# Side-chain changes at the interface of a nanobody and a stress responsive A/B barrel domain

The starting design was a 122-residue nanobody (VHH) that lay across the helices and strands of its target, a stress responsive A/B barrel domain. All structures and outcomes here were computed, and experiments might show otherwise.

Target sequence: MIKHIVMWTLKEKAEGASKKENIAKMKAMLESLEDKIEEIKAFEVGVNYNDSKAAHDLLLYSEFEDKDALARYQVHPDHVKVAEFVRAVTEDRAVVDYQL

Starting design: EVQVVESGGGLVQPGGSLRLSCAASGFPSSFDNILIGWYRQAPGNQHERVAIIIGGGAAFYPDSVKGRFTISRDNAKNTGYLQMNSLKSEDTAVYYCATEDLYAPRYDDEYWGQGTQVTVSS

Modelled complex:
Amino acid sequence: MIKHIVMWTLKEKAEGASKKENIAKMKAMLESLEDKIEEIKAFEVGVNYNDSKAAHDLLLYSEFEDKDALARYQVHPDHVKVAEFVRAVTEDRAVVDYQL
Amino acid sequence: EVQVVESGGGLVQPGGSLRLSCAASGFPSSFDNILIGWYRQAPGNQHERVAIIIGGGAAFYPDSVKGRFTISRDNAKNTGYLQMNSLKSEDTAVYYCATEDLYAPRYDDEYWGQGTQVTVSS
Repeated sequence: MIKHIVMWTLKEKAEGASKKENIAKMKAMLESLEDKIEEIKAFEVGVNYNDSKAAHDLLLYSEFEDKDALARYQVHPDHVKVAEFVRAVTEDRAVVDYQL
Repeated sequence: EVQVVESGGGLVQPGGSLRLSCAASGFPSSFDNILIGWYRQAPGNQHERVAIIIGGGAAFYPDSVKGRFTISRDNAKNTGYLQMNSLKSEDTAVYYCATEDLYAPRYDDEYWGQGTQVTVSS
């Protein structure tokens, strides 16, 4: 089982909306993928509650059967569409991919 | 600096084949993490994505080209390819290679080539 973890910081303003508005929209768009992409085995989107200098704004926790499933997720047309919005509203990301 | 250069365009008859190449260099990350896409634009139209591939070899095609176009990559050469078979007049366009580092810490820019003309005409 592959774990794919992503954390983002969002721009203060983008796509005609505030950071808070874009966090809510980004969370909803990411969550919509779970019903559309069969490769997703677990999917959780978390909004950070604790403000700090090390904090990111939003986290994705996701699980895939193997590396091939993760790759198919990454090229999936629904994922690509969501990724376009994510790119438009985010500033930085950190990624950890692992398996136990 | 990142560079993306397309080649392989030209004039071909309907039903013919062409192979486009996309030479990419200058990425700070492993090429395996680089998403390669082929896009096309006919005059007066927006860009249409015709193929996309990630380093593990997973690829996607829209219905308009599925079964006729094949995207591939040679990670040792930092090169992507688009094999276009059974070409139709509707495939006439400028074809662009675009690359994105899926693991870059910032979403600065996609990197696009200058385009290569494909003309399908009898």

Numbering is sequential along each chain and follows no antibody scheme. The binder's Ile54, Ala58 and Phe60, in CDR2, covered a helical patch formed by target Ala71, Arg72, Val75 and Pro77, while framework Arg49 met target Val80 and Glu84. CDR3 hydrogen-bonded through its backbone to target Arg93, set Tyr103 and Tyr107 against the surrounding surface, and paired Glu100 and Glu110 with target Arg87. Each step altered the best design so far, called the incumbent.

## 1. p.Tyr103Ser and p.Glu110Asp

With p.Tyr103Ser and p.Glu110Asp in CDR3, predicted binding deteriorated sharply. Tyr103 had hydrogen-bonded to target Gln74 and Asp97 and rested against target Val95, while Glu110 had formed a salt bridge with target Arg87. Both replacements were shorter and may have fallen out of reach, but the variant could not be placed reliably. Neither was kept.

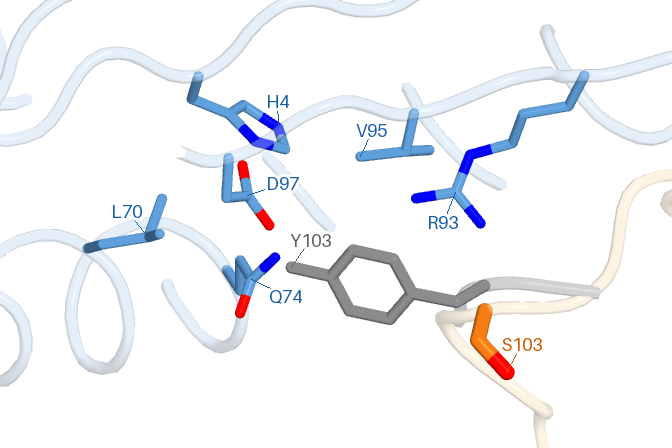
p.Tyr103Ser near target Gln74, Val95 and Asp97, with the old side chain gray, the new one orange and target residues blue. Dashes in these pictures mark polar contacts in a single prediction; the text counts only contacts that most of the models share.

## 2. p.Ile53Met and p.Tyr107Glu

Together, p.Ile53Met and p.Tyr107Glu weakened predicted affinity and were discarded. Ile53, in CDR2, had only grazed target Val75, whereas Tyr107 had nestled among target Trp8, Val86, Arg87, Thr90 and Arg93, hydrogen-bonding to Trp8 and Arg93. Glutamate probably substituted poorly for that aromatic surface, although the new contacts were uncertain and methionine may have contributed.

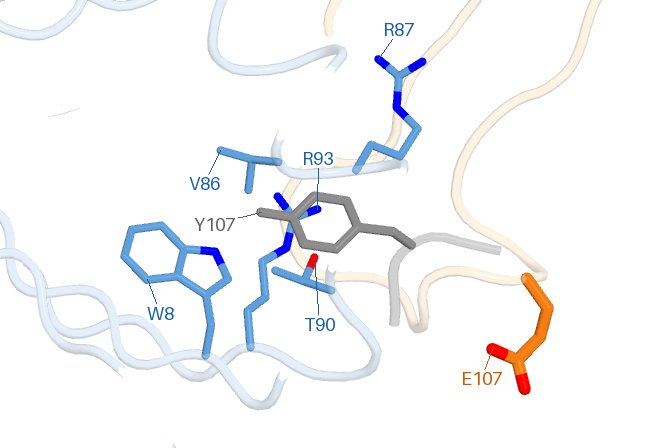
p.Tyr107Glu, overlaid on the earlier design's pose, near target Trp8, Arg87 and Arg93.

## 3. p.Leu35Tyr and p.Tyr107Lys

When p.Leu35Tyr and p.Tyr107Lys were made, the nanobody was predicted to bind far worse, and the incumbent stood. Leu35, in CDR1, had lain at the fringe of target Val75. No dependable arrangement emerged, but tyrosine could have crowded that edge, and lysine could have been repelled by target Arg87 and Arg93.

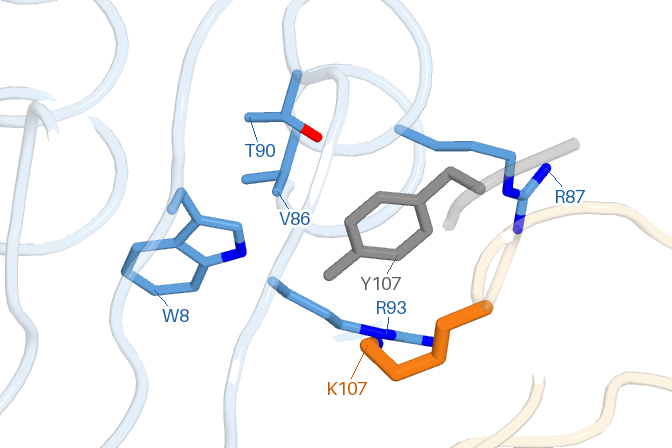
p.Tyr107Lys, superimposed on the earlier design's pose, beside target Trp8, Arg87 and Arg93.

## 4. p.Tyr103Asn and p.Tyr107Ile

Taking on p.Tyr103Asn and p.Tyr107Ile brought a large loss of modelled binding, so both were dropped. Asparagine retained polarity and isoleucine hydrophobicity, but neither offered the ring and hydroxyl with which the tyrosines had engaged target Asp97 and Trp8, respectively. That combination may have mattered, though the variant's position remained unresolved.

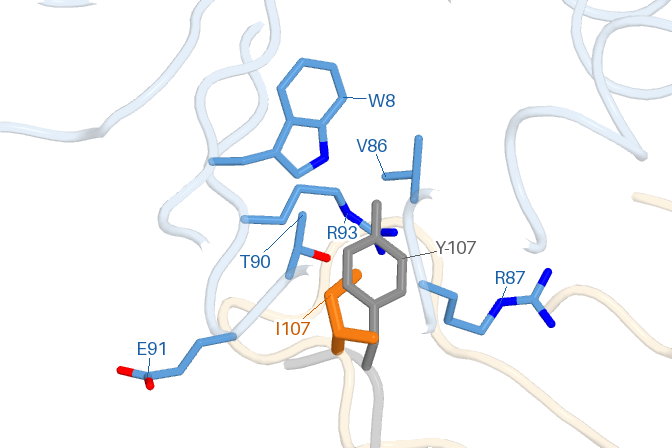
p.Tyr107Ile among target Trp8, Val86, Arg87, Thr90 and Arg93.

## 5. p.Ala104Gln

The p.Ala104Gln variant was predicted to bind far less strongly than the incumbent and was rejected. Ala104 had hydrogen-bonded to target Arg93 through its backbone, which glutamine could in principle also do. That this lone change left no credible binding arrangement suggested that this part of CDR3 had little room for a longer side chain.

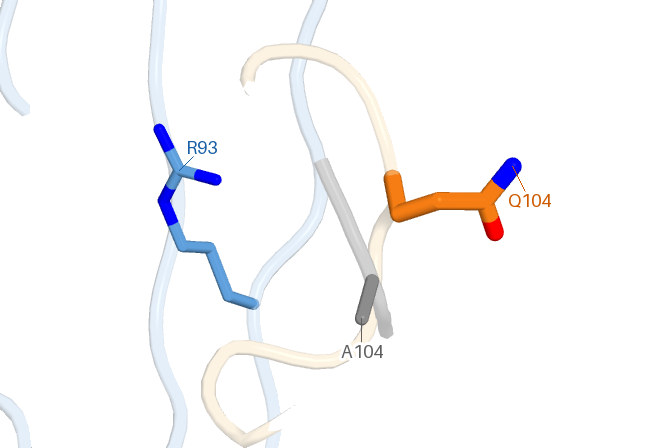
p.Ala104Gln beside target Arg93.

## 6. p.Arg106His and p.Glu110Gln

Combining p.Arg106His and p.Glu110Gln yielded a binder expected to grip about as firmly as the incumbent, which was retained. Arg106's salt bridges to target Glu91 and Asp92 gave way to a histidine hydrogen bond with Asp92, and Gln110 only brushed target Arg87. The original ion pairs apparently added little, as often happens when water competes for surface charges.

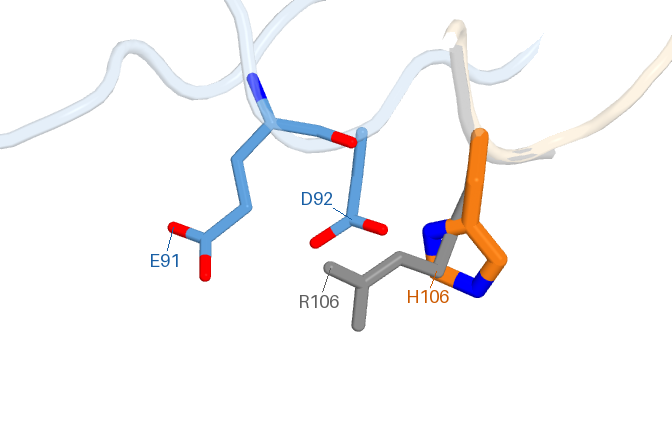
p.Arg106His beside target Glu91 and Asp92.

## 7. p.Ile52Phe and p.Pro105Ser

With p.Ile52Phe and p.Pro105Ser, computed binding deteriorated greatly, and neither was adopted. Ile52, in CDR2, had lightly touched target Val75 and Val80, while Pro105 had shared a main-chain hydrogen bond with target Arg93. Without a trustworthy pose, crowding by phenylalanine and loosening of CDR3 after the loss of proline both remained plausible.

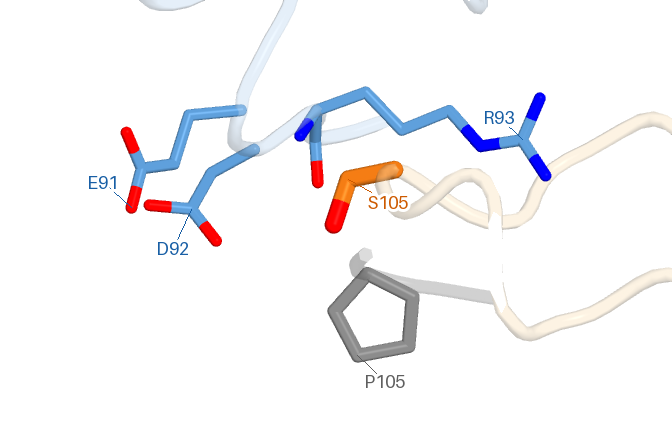
p.Pro105Ser, laid onto the earlier design's pose, near target Glu91, Asp92 and Arg93.

## 8. p.Ala59Trp and p.Tyr103Phe

The changes p.Ala59Trp and p.Tyr103Phe severely weakened predicted affinity and were set aside. Phenylalanine lacked the hydroxyl suited to bonding with target Gln74 and Asp97, while tryptophan added bulk where Ala59, in CDR2, had scarcely reached target Val75. Either could have been responsible, and the modelled complex was too uncertain to distinguish them.

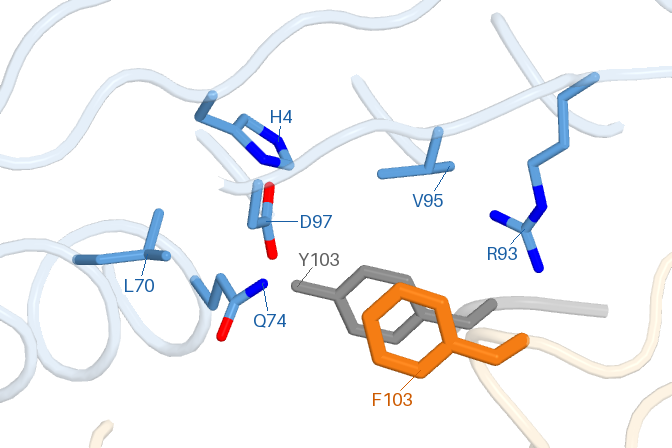
p.Tyr103Phe, overlaid on the earlier design's pose, near target Gln74, Val95 and Asp97.

## 9. p.Tyr103Trp and p.Tyr107Phe

Once p.Tyr103Trp and p.Tyr107Phe were made, the nanobody was expected to bind far worse, leaving the incumbent in place. Both positions stayed aromatic, yet no reliable pose emerged. Ring shape, or the tyrosine hydrogen bonds to target Gln74, Asp97, Trp8 and Arg93, presumably mattered at one or both sites.

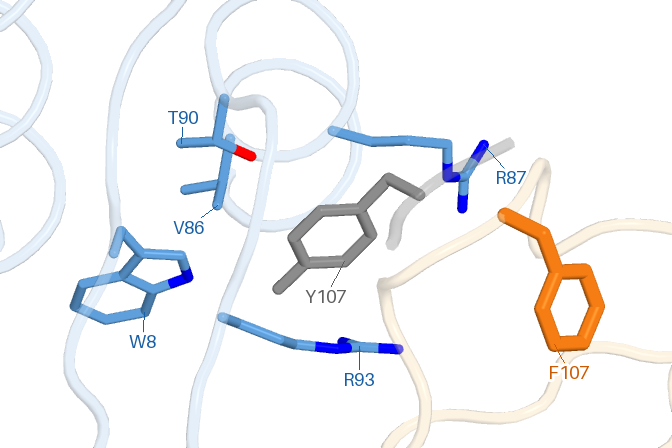
p.Tyr107Phe, superimposed on the earlier design's pose, near target Trp8, Val86 and Arg93.

## 10. p.Gly56Arg

Introducing p.Gly56Arg brought an improvement in predicted binding, and the variant became the incumbent. Gly56, in CDR2, had made no lasting contact, whereas arginine formed a salt bridge with target Asp68, probably extending the hold on the helical surface. Elsewhere, binder Ile54 gained contact with target Gln74, and binder Tyr107 lost its packing against target Val86.

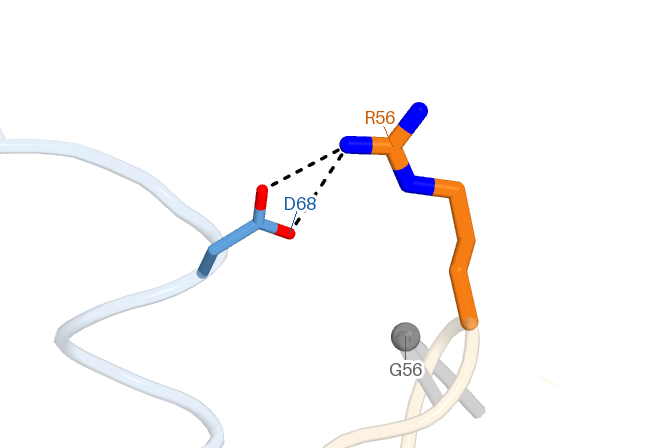
p.Gly56Arg beside target Asp68.

## 11. p.Arg106Ser

The p.Arg106Ser variant was computed to bind about as strongly as the incumbent and did not replace it. Serine gave up the salt bridges to target Glu91 and Asp92, while binder Tyr107 regained contact with target Val86. As in step 6, this arginine appeared dispensable.

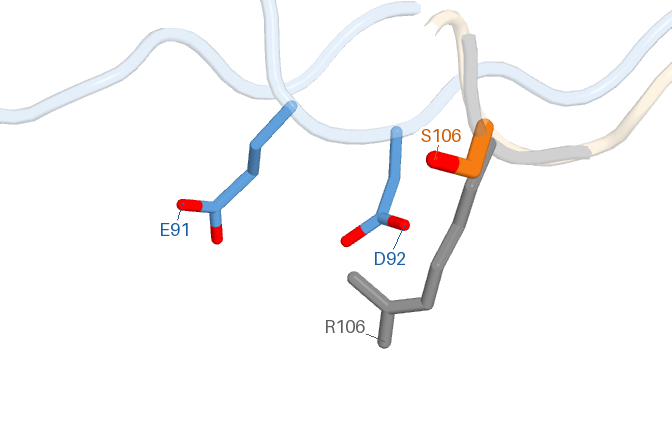
p.Arg106Ser near target Glu91 and Asp92.

## 12. p.Arg56Tyr and p.Leu102Asp

Pairing p.Arg56Tyr with p.Leu102Asp yielded a binder predicted to grip far less firmly, and it was discarded. Tyrosine could not preserve the salt bridge to target Asp68. Leu102, in CDR3, had leaned on target Gln74 and bonded through its backbone to target Arg93, so aspartate may have put a charge where nonpolar packing was preferred. The new contacts could not be established.

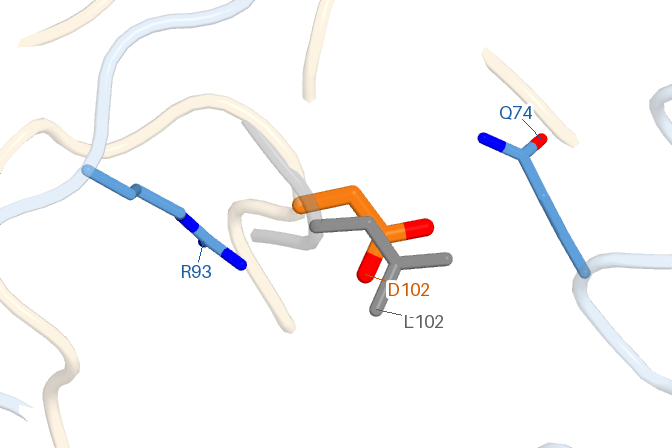
p.Leu102Asp near target Gln74 and Arg93.

## 13. p.Arg106Ser and p.Glu110Arg

With p.Arg106Ser and p.Glu110Arg, predicted binding improved, and both were carried forward. Ser106 again made only glancing contacts. Glu110 had by now only skimmed target Arg87, whereas Arg110 lay against it, despite their like charges, and formed a salt bridge with target Glu84. Binder Asp109 also paired with target Arg87, perhaps offsetting the repulsion. Because serine alone had been neutral in step 11, the gain pointed to Arg110, at least alongside Ser106.

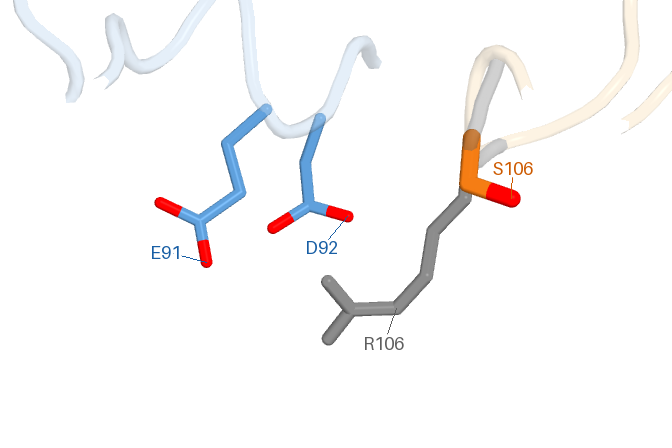
p.Arg106Ser with target Glu91 and Asp92.

## 14. p.Arg110Trp

The change p.Arg110Trp weakened modelled affinity and was not kept. Tryptophan still rested on target Arg87, but the salt bridge to target Glu84 disappeared, as did that between binder Asp109 and target Arg87. Charge pairing therefore seemed to supply something that packing alone could not.

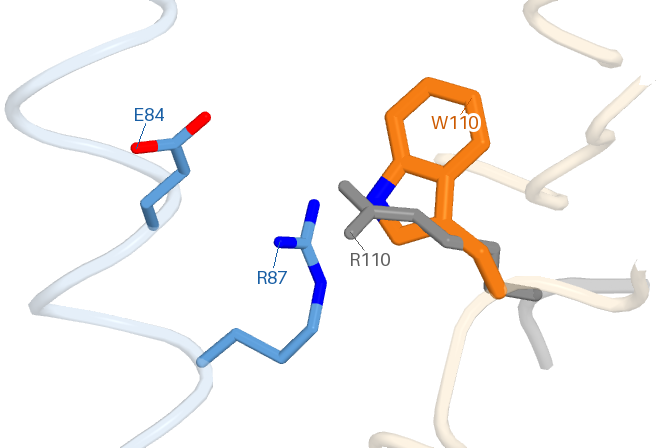
p.Arg110Trp beside target Glu84 and Arg87.

## 15. p.Arg56Leu and p.Ala104Ile

When p.Arg56Leu and p.Ala104Ile were made, the nanobody was predicted to bind far worse, and the incumbent remained. Leucine removed the charge facing target Asp68, and isoleucine enlarged the residue whose backbone had bonded to target Arg93. Crowding would agree with step 5, but the changes were not separated and no convincing pose was found.

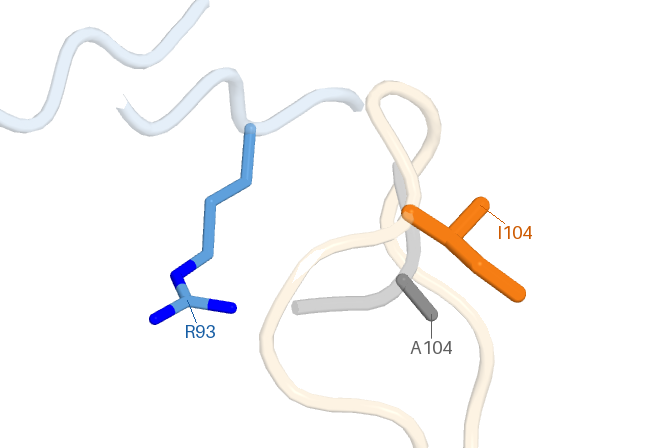
p.Ala104Ile next to target Arg93.

## 16. p.Ile54Ala and p.Ala104Gly

Taking on p.Ile54Ala and p.Ala104Gly improved computed binding and gave a new incumbent. Ala54 kept contact with target Ala71 but relinquished target Gln74 and Val75, while Gly104 preserved the backbone bond to target Arg93. Binder Arg49 and Arg56 gained packing against target Val80 and Lys67, respectively, and binder Ser106 hydrogen-bonded to target Thr90. Conversely, binder Pro105 lost its bond to target Arg93, and binder Tyr107 parted from target Trp8. Smaller residues may have let the loops resettle, but these contacts did not clearly explain the gain, and neither change could be credited alone.

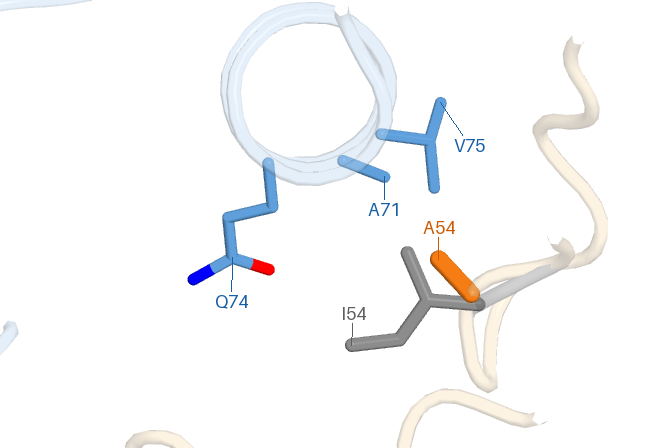
p.Ile54Ala near target Ala71, Gln74 and Val75.

## 17. p.Tyr103Gly

The p.Tyr103Gly variant was predicted to bind less strongly than the incumbent and was rejected. Glycine maintained none of the contacts with target Gln74, Val95 and Asp97, and neighbouring binder Leu102 lost its backbone bond to target Arg93. The tyrosine thus appeared both to engage the target and to steady its own loop.

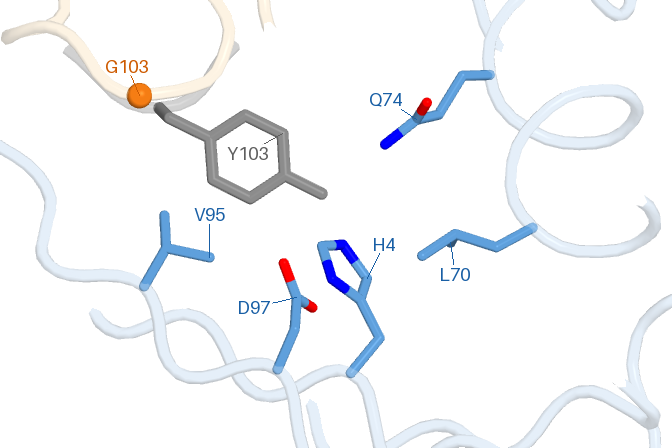
p.Tyr103Gly near target Gln74, Val95 and Asp97.

## The resulting design and the target's preferences

The best design came from step 16 and carried p.Ile54Ala, p.Gly56Arg, p.Ala104Gly, p.Arg106Ser and p.Glu110Arg. It was predicted to bind far better than the starting design, with a confidently modelled interface.

Final design: EVQVVESGGGLVQPGGSLRLSCAASGFPSSFDNILIGWYRQAPGNQHERVAIIAGRGAAFYPDSVKGRFTISRDNAKNTGYLQMNSLKSEDTAVYYCATEDLYGPSYDDRYWGQGTQVTVSS

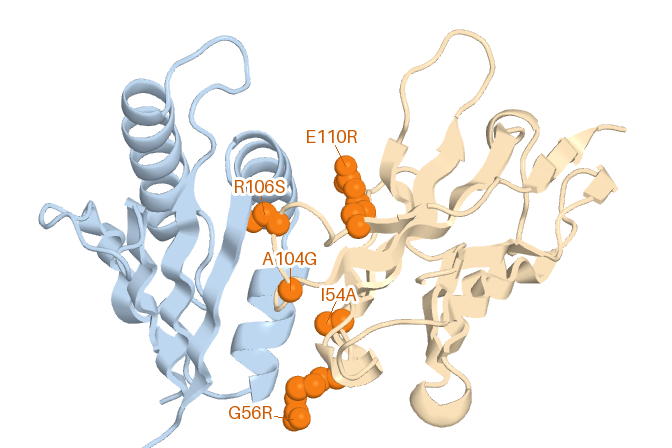
The whole final complex, with the target pale blue, the binder pale orange and side chains that differ from the start as orange spheres.

The predictions favored a CDR3 whose backbone engaged target Arg93 at binder positions 101, 102 and 104, with tyrosine at 103 reaching target Gln74, Val95 and Asp97, and glycine or alanine at 104. On the helices, they favored arginines at binder positions 56 and 110, facing target Asp68 and Glu84, while the binder's acidic Glu100 and Asp109 paired with target Arg87. Nonpolar CDR2 residues at 52, 54, 58 and 60 covered the patch around target Ala71, Val75 and Pro77, with alanine sufficient at 54. Binder position 106 accepted arginine, histidine or serine.

The predictions argued against bulk at binder position 104, removal of Tyr103, and exchanging Arg110's charge for aromatic packing. Replacing binder Leu102, Pro105 or Tyr107, or enlarging the residues bordering target Val75, also accompanied predicted losses, but only in paired changes. Tyr107, moreover, was not among the final design's steady contacts, so the case for leaving these positions alone remained tentative.